# Refining a minibinder against glycerol dehydrogenase

The target is glycerol dehydrogenase from Oscillospiraceae.

Target sequence: MRDGAQIILGAGRYIQTPGAAALAGREAKLFADRALVVAGRTAWEIAGPDVEKGLRESGVEYKVHPFSGFCSETTVGSIVADARTYGAKLVIGVGGGKCMDASKLAADRLGVRVVTVPTTAATCACYATVCIKYDDTGTPDCNEYCSQPVGAVLVDTELLSRRSPSRMLAAGIADAMAKYPEIDFSIRFVKGWDITIMPVSALQVAKSNTEKYFADAAESVRDVAAKRLTPVVDDILFTNLALTGLTSQLSSGSKQLAIAHGLYDAVSKLYKPQRARLLHGEIVSAGIPVQLAVNGYSEEYIEKNIRFLKELGTPTCISDLGIEPTGETLEAVLDFIFTNVGIDEPGLQRQIRKEFARVMK

Starting binder sequence: SRRERTEALKELFRQALRRYRARRRALRAAGLSNDEIREELLENSPDVVIAVVAMVILAQQNGGIFDFREFE

Co-folded model of the target and the binder:
């Protein structure tokens, strides 16, 4: 579903409440009596008891398929094969963004629905229709889009506030903060992203999300660090997962130019040890000052964003990623960004190079 | 009825889209740049908000799929 007449909006069902992981059986039963549960090891330790209890109480037969690594053709193929052998008629994804994407893509290839149980708020993958594919080395390869919405998203607010590190929430906030400026950049520089209603709708949602984050995000991170579920945490979880997922869906119809996510891709390719120690949104965070500056936003607004990211504890420069901010690093990163994102206009390249100096420290 | 509510919602979206497009044409005729038009449409267009809400509800009623061709 892309730059055309049809897009996917929303999830089939969205449930955000303490204990939602235990509703997995009730929600699965709406689709099937037999499910493959795709779960990372840590995620299964955290959420597994609740998910299993729910499945057993609802009479849903299940098998657990361990997930590790990346959403790759190898990993997705393994899930599909296991589901076929077991006779699963539903996939249930339990974990973080890579697990969510692998679960969604496997379900799509099987022609079955997917139920998602996120164990981190670090991405909106549990809601979004896009799946980020990687090659087996951990380099982002391409995006694939599911042909159906997620059947049900189960956001367990007790789990996410008390059993997930606040670092995950902060990374999700930083990742989502890139949405507005990257969509705005794409509108300015990508034909077909002119001022039609779809990209402006995505900007409207992203603008509202940004205002919420400025107001409440730092408090939510402190609350989660203290293992407290509060109304502010509840709002920020909804913003990270549902509203950011909706923004992703509204913006999925056209090619996007994205400098902050371009930096993520470059680091994932060129600096694998550093990438292994960082979250997706932490790397994106370091690119946000460049994206804002290239967009021509005021210095006051750029500084406001940098202060906000520092308050969250997310990176704001290259050295914060554990990468030496040398001319060689700059050239390697820019060469990758220009090629991979598809930025070939020399004036725009010069502007990006100029503004990248902001984070070469 | 559900069918009547769906048709009313489609009409609400058509009207919001029509007003959005008319506003965009008027701003172009007034000589505003694309950047100025985008800022104006984002800040001062309740029709964008109406469109988002209508699109989401209509998609929910149609297996999660919103089809622009019906409104072109």
């Amino acid at each position: 579903m892309r730059d055309g007449a049809q897009i996917i909006l929303g999830a089939g069902r969205y449930i955000q409440t303490p204990g939602a992981a235990a509703l997995a059986g009730r929600e699965a039963k709406l689709f099937a009596d037999r499910a493959l549960v795709v779960a990372g090891r840590t995620a299964w330790e955290i959420a597994g008891p609740d998910v299993e209890k729910g499945l057993r109480e609802s009479g849903v037969e299940y098998k657990v398929h361990p997930f590790s690594g990346f959403c790759s053709e190898t990993t997705v193929g393994s899930i599909v094969a296991d589901a076929r052998t077991y006779g699963a008629k539903l996939v249930i994804g339990v974990g973080g963004g890579k697990c969510m994407d692998a679960s969604k893509l496997a379900a799509d290839r099987l022609g079955v629905r997917v139920v998602t149980v996120p164990t981190t708020a670090a991405t909106c993958a549990c809601y979004a229709t896009v799946c980020i594919k990687y090659d087996d080395t951990g380099t982002p390869d391409c995006n694939e889009y599911c042909s159906q919405p997620v059947g049900a998203v189960l956001v367990d607010t007790e789990l996410l506030s008390r059993r997930s590190p606040s670092r995950m929430l902060a990374a999700g906030i930083a990742d989502a903060m890139a949405k507005y400026p990257e969509i705005d950049f794409s509108i300015r520089f990508v034909k077909g992203w002119d001022i039609t209603i779809m990209p402006v709708s995505a900007l409207q949602v992203a603008k509202s999300n940004t205002e919420k984050y400025f107001a409440d995000a730092a408090e939510s991170v402190r609350d989660v660090a203290a293992k407290r579920l509060t109304p502010v945490v509840d709002d920020i979880l909804f913003t990270n997962l549902a509203l950011t997922g909706l923004t992703s869906q509204l913006s999925s119809g056209s090619k996007q130019l994205a400098i902050a996510h371009g930096l993520y891709d470059a680091v994932s390719k060129l600096y694998k040890p550093q990438r292994a120690r960082l979250l997706h949104g932490e790397i994106v965070s370091a690119g946000i000052p460049v994206q804002l500056a290239v967009n021509g936003y005021s210095e006051e607004y750029i500084e406001k964003n940098i202060r906000f990211l520092k308050e969250l504890g997310t990176p704001t420069c290259i050295s914060d990623l554990g990468i030496e901010p040398t001319g060689e690093t700059l050239e390697a990163v820019l060469d990758f960004i220009f090629t991979n994102v598809g930025i070939d206009e020399p004036g725009l390249q010069r502007q990006i190079r100029k503004e990248f100096a902001r984070v070469m420290k | 009825s559900r069918r009547e509510r769906t048709e009313a919602l489609k009409e609400l979206f058509r009207q919001a889209l029509r007003r959005y497009r008319a506003r965009r044409r008027a701003l172009r005729a007034a000589g505003l740049s694309n950047d100025e038009i985008r800022e104006e449409l984002l800040e001062n267009s309740p029709d964008v908000v109406i469109a988002v809400v209508a699109m989401v509800i209509l998609a929910q009623q149609n297996g999660g799929i919103f089809d622009f061709r019906e409104f072109e």

All structures and binding outcomes here come from computation, and none has been measured.

## 1. G64V

Problem: Binder G64 lies in the loop just before the binder's strand. What does G64V do?

Solution: Predicted binding is greatly reduced. The backbone hydrogen bond to target L9 survives, and valine adds contacts with target G10, A11 and P149. However, binder Q60 loses its hydrogen bond to A11, suggesting that a branched side chain disturbs this close approach.

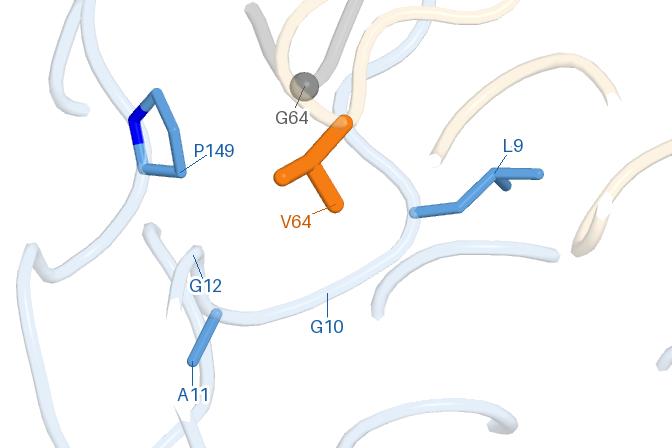
G64V near target L9, G10, A11 and P149, with the old side chain gray, the new one orange and target residues blue. Each close-up shows one of several predicted models, with close polar atoms joined by dashes; only those that persist from model to model count as bonds in the text.

## 2. L17I

Problem: How does L17I, which swaps one isomer for another in binder helix 1, fare?

Solution: It scores below the current lead, still the starting design. Both side chains touch target I197, so the contacts do not explain the drop. Isoleucine's branching near the backbone may suit the helix less well.

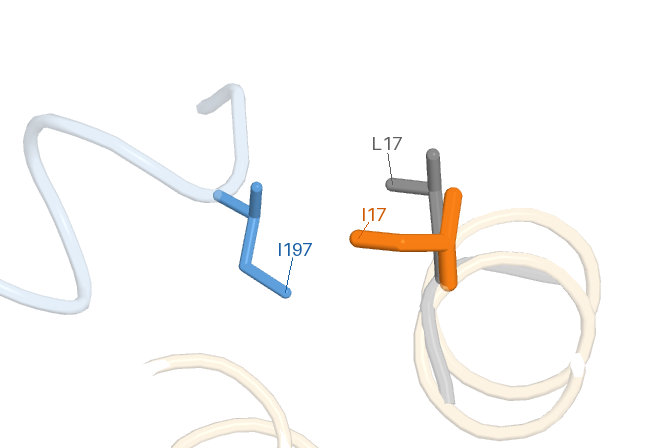
L17I beside target I197.

## 3. Y20R+F66L

Problem: What follows when Y20R+F66L replaces aromatic rings in helix 1 and the strand?

Solution: The predicted effect is strongly negative. Arginine still reaches target I197 and V200 but lacks tyrosine's hydrogen bonds to the backbone of I195 and T196. Binder L66 keeps the old contacts with target I7 and L9. A charge on a nonpolar patch may be costly, though this variant cannot separate the changes.

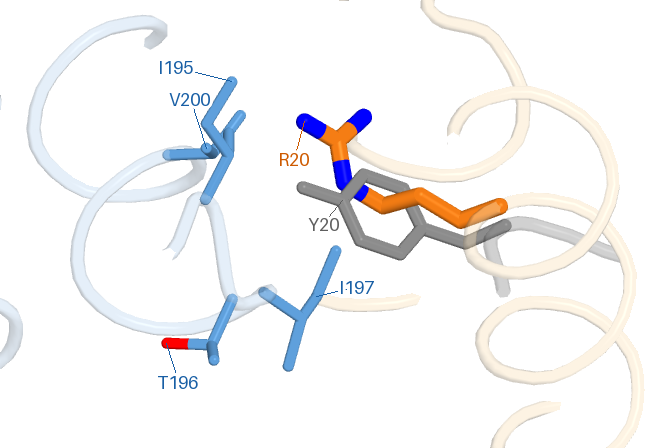
Y20R with target I195, T196, I197 and V200.

## 4. Y20M

Problem: Y20M puts a flexible, uncharged side chain in helix 1. How does it compare?

Solution: It is inferior by the score. Methionine lies against target T196 and I197, but gives up V200 and the hydrogen bonds to the target backbone. Either the ring's breadth or its hydroxyl could be what is missed.

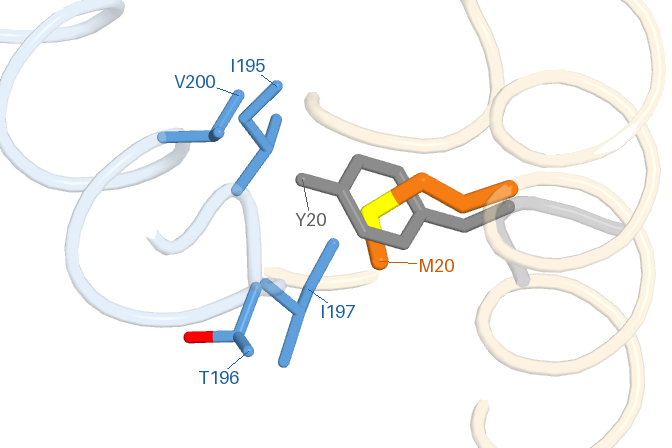
Y20M beside target I195, T196, I197 and V200.

## 5. Y20R+R38K

Problem: Y20R+R38K adds a charge to helix 1 and shortens a basic side chain in helix 2. What is the result?

Solution: Predicted binding is reduced. Of tyrosine's partners, binder R20 retains only target V200. Binder K38 loses the salt bridge to target D184 and the contact with L203, yet remains near the positive target R188. Binder D35's salt bridge to R188 also goes. Either change could be responsible.

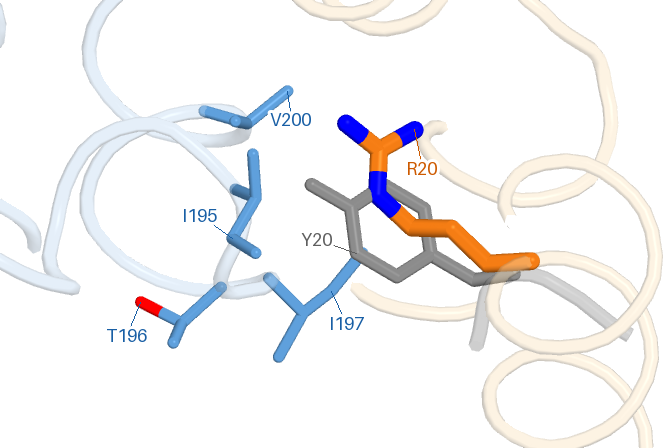
Y20R near target I195, T196, I197 and V200.

## 6. Y20F+R69G

Problem: What happens when Y20F+R69G removes a hydroxyl in helix 1 and a side chain in the binder's tail?

Solution: Predicted binding is improved, and this variant becomes the current lead. Phenylalanine covers target T196, I197 and V200 without tyrosine's hydrogen bonds, suggesting that the ring matters more than the hydroxyl. Glycine only grazes target A5, where arginine rested. Neither change can be credited alone.

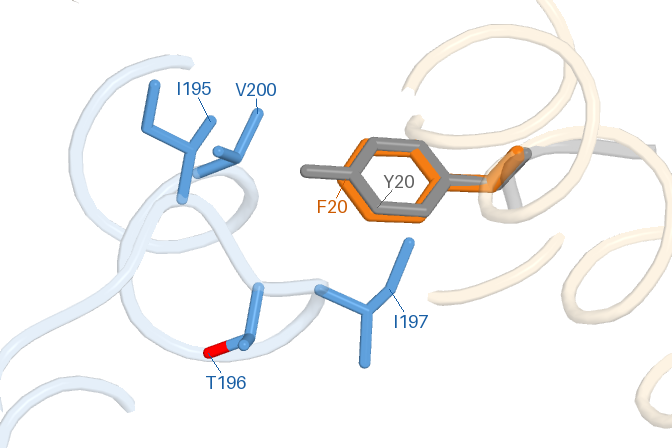
Y20F against target I195, T196, I197 and V200.

## 7. F66L

Problem: How does the strand change F66L perform by itself?

Solution: The variant scores below the current lead. Backbone pairing with target I7 persists, but the contact with target L9 is lost, as is binder R38's contact with target L203. Leucine reached L9 in variant 3, so it may simply fill this space less reliably than phenylalanine.

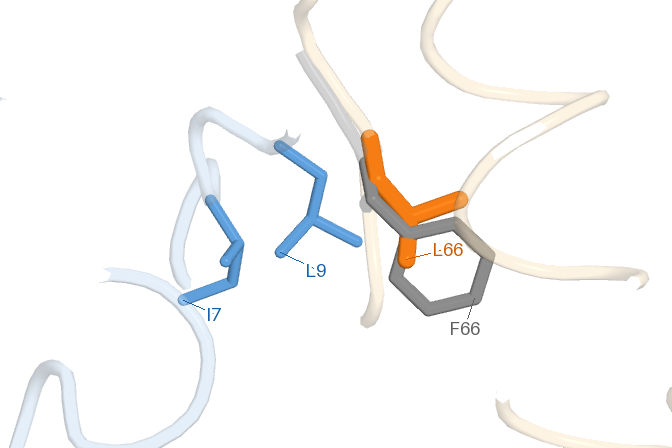
F66L with target I7 and L9.

## 8. F68Y

Problem: F68Y adds a hydroxyl to a ring just beyond the binder's strand. What is its effect?

Solution: Predicted binding is essentially unchanged, and F68 stays. The backbone hydrogen bond to target A5 disappears, but the ring still meets target I197 and M198, which may be its more important job.

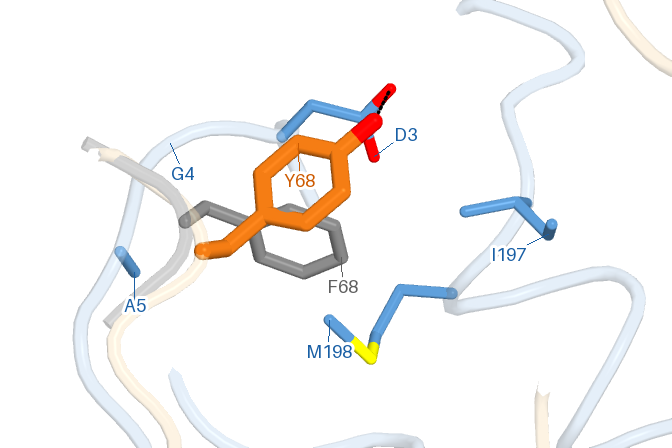
F68Y near target A5, I197 and M198.

## 9. L41V

Problem: What comes of shortening a helix 2 side chain with L41V?

Solution: The variant scores about level with the current lead and is not kept. Leucine only brushes target I195 and V200, and valine brushes just V200, so there is probably little to lose.

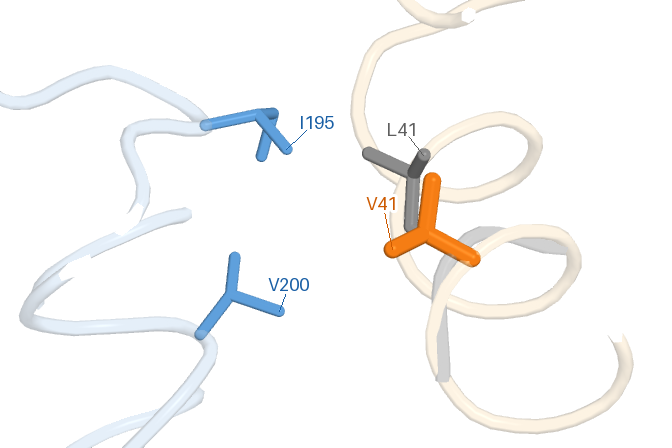
L41V beside target I195 and V200.

## 10. R38L

Problem: R38L trades a charged side chain in helix 2 for a nonpolar one. How does the trade turn out?

Solution: The predicted effect is positive, and R38L joins the current lead. Arginine formed a salt bridge with target D184 but also sat near the like charge of target R188. Leucine keeps the contact with target L203 and adds W193, whose backbone now hydrogen bonds with binder N34. Relief from repulsion may outweigh the lost bridge.

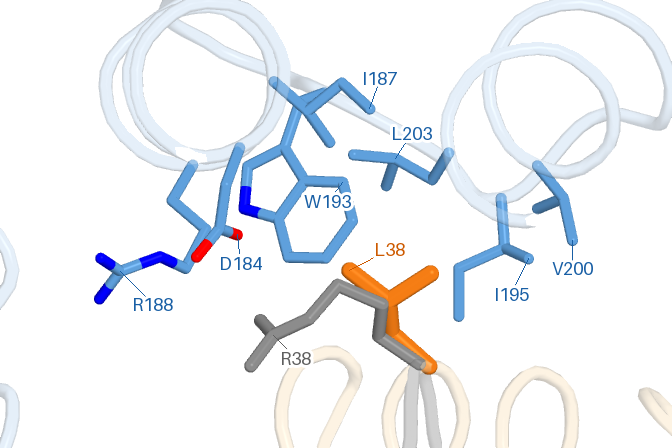
R38L among target D184, R188, W193 and L203.

## 11. D35S

Problem: What does removing a negative charge from helix 2 with D35S do?

Solution: The predicted effect is about neutral, so D35 remains. In the current lead, aspartate only skims target R188 and W193, and serine is similarly peripheral. Binder N34 loses its hold on W193, perhaps offset by binder L38 and F66 reaching target I195 and M198, respectively.

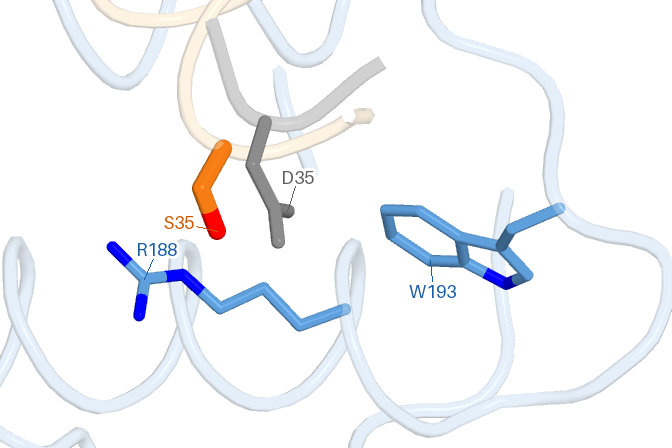
D35S near target R188 and W193.

## 12. L17Y+M55Y

Problem: L17Y+M55Y places tyrosines in helices 1 and 3. Where does it rank?

Solution: It is inferior to the current lead by the score. Binder Y17 still touches target I197. Binder Y55 keeps target M198 and adds L9, L250 and a hydrogen bond to S201. Meanwhile, binder L42 and A51 lose target Y180 and I197, and binder D67 loses its hydrogen bond to target Q6. Bulk from either ring may shift the fit.

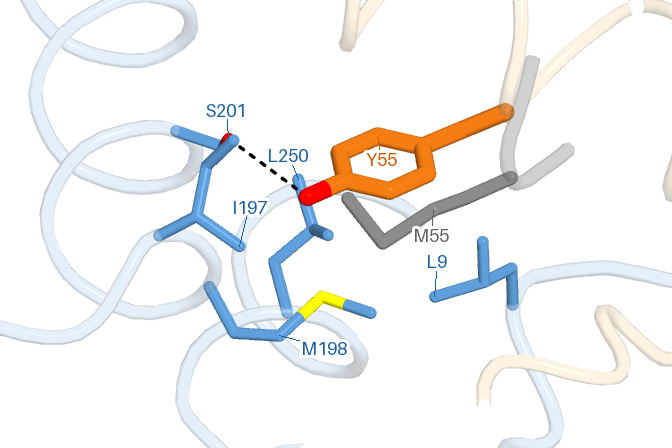
M55Y among target L9, M198, S201 and L250.

## 13. F20H+D67E

Problem: How does F20H+D67E fare, with a polar ring in helix 1 and a longer acid in the strand?

Solution: Predicted binding is sharply reduced. Histidine hydrogen bonds to the backbone of target I195 and keeps I197, but loses T196 and V200. Glutamate engages target Q6 as aspartate did. The contacts point toward lost nonpolar coverage at binder position 20, although that change is not isolated.

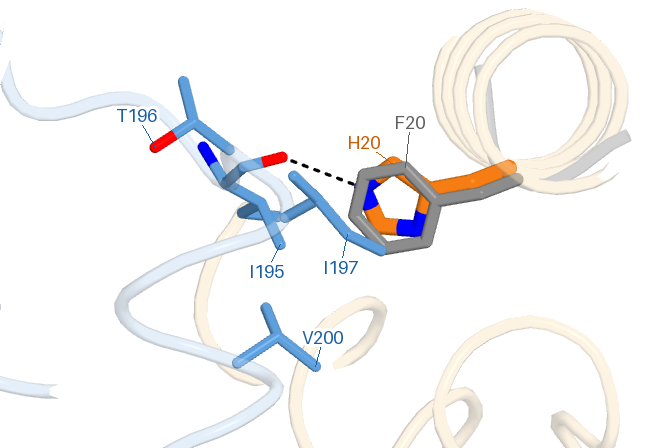
F20H with target I195, T196, I197 and V200.

## 14. L41H+A51Y

Problem: What happens when L41H+A51Y introduces rings into helices 2 and 3?

Solution: The variant scores far below the current lead. Histidine meets target V200, and tyrosine touches target I197 as alanine did. Binder N34 and L42, however, lose target W193 and Y180. Crowding by tyrosine or burial of polar histidine could each be to blame.

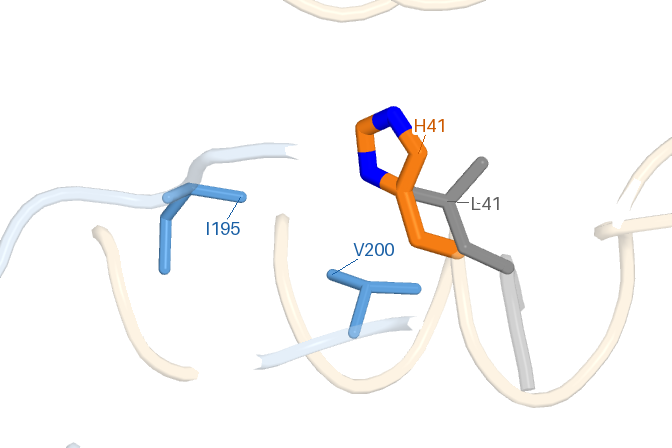
L41H beside target I195 and V200.

## 15. L38Q

Problem: L38Q makes this helix 2 position polar but leaves it uncharged. What follows?

Solution: Predicted binding is about unchanged, and leucine is retained. Glutamine keeps target L203 and exchanges the W193 contact for a hydrogen bond to target D184. This suggests that R38L helped more by removing charge than by adding nonpolar surface.

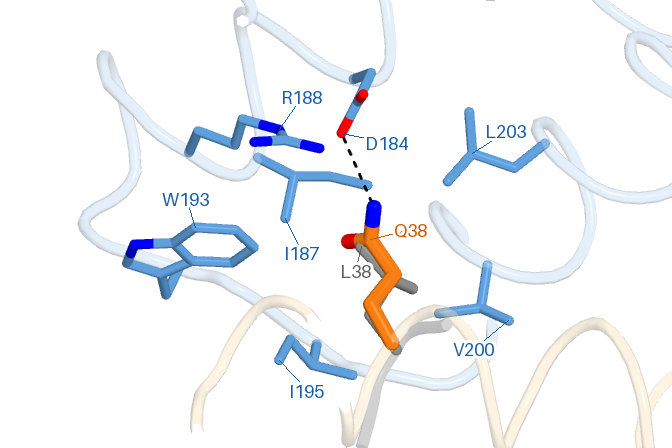
L38Q among target D184, R188, W193 and L203.

## 16. N34H

Problem: How does N34H, which replaces an amide with a ring early in helix 2, compare?

Solution: It scores above the current lead and takes its place. Asparagine hydrogen bonded to the backbone of target W193. Histidine instead bonds to target D184, keeps I195 and rests against I187 and R188. A polar ring seems well matched to this mixed charged and nonpolar surface.

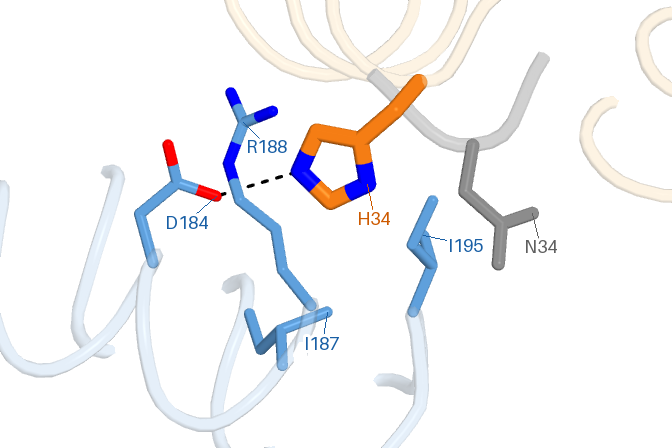
N34H near target D184, I187, R188 and I195, with the old binder laid onto the new pose.

## 17. L38I

Problem: What does moving a side-chain branch in helix 2 with L38I do?

Solution: The score is about the same, and leucine stays. Both isomers contact target I195 and L203. Binder L42 loses target V200 and a hydrogen bond to target Q204, at no evident cost.

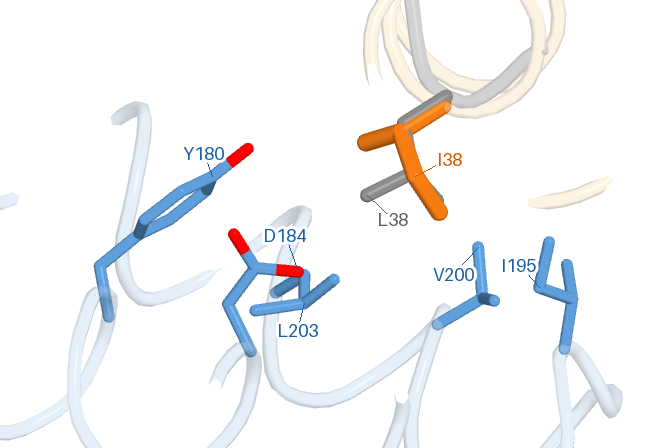
L38I among target Y180, D184, I195, V200 and L203.

## The resulting design and what the target wants

The best design is Y20F+N34H+R38L+R69G. It scores far above the start, and its interface is predicted with confidence.

Final sequence: SRRERTEALKELFRQALRRFRARRRALRAAGLSHDEILEELLENSPDVVIAVVAMVILAQQNGGIFDFGEFE

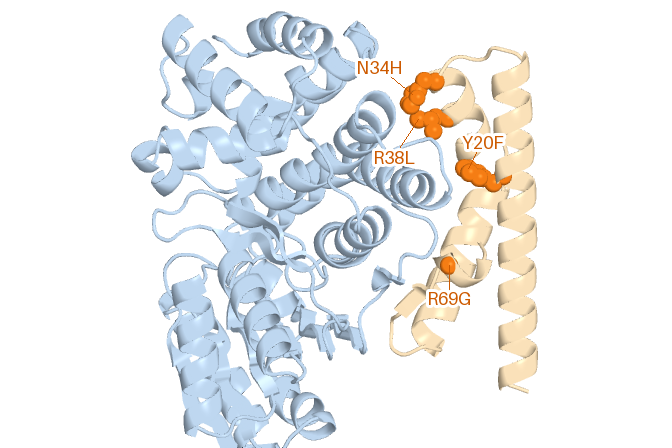
The final complex, with the target pale blue, the binder pale orange and side chains that differ from the start as orange spheres.

The predictions favor nonpolar coverage of target I195, I197 and V200, centered on phenylalanine at binder position 20 and supported by L17 and a small A51. Methionine at 20 and isoleucine at 17 score lower, as do the paired changes carrying arginine or histidine at 20.

Near target D184, R188 and L203, they favor histidine at binder position 34 and an uncharged residue at 38, where leucine, isoleucine and glutamine score alike. Binder L42 and V48 add nonpolar contacts around target V200 and Q204.

Along target A5 to L9, they favor backbone pairing, with glycine at binder position 64, phenylalanine at 66 and either phenylalanine or tyrosine at 68. They disfavor valine at 64, leucine at 66 and the paired ring additions at 17 and 55 or at 41 and 51. New contacts alone do not ensure better predicted binding.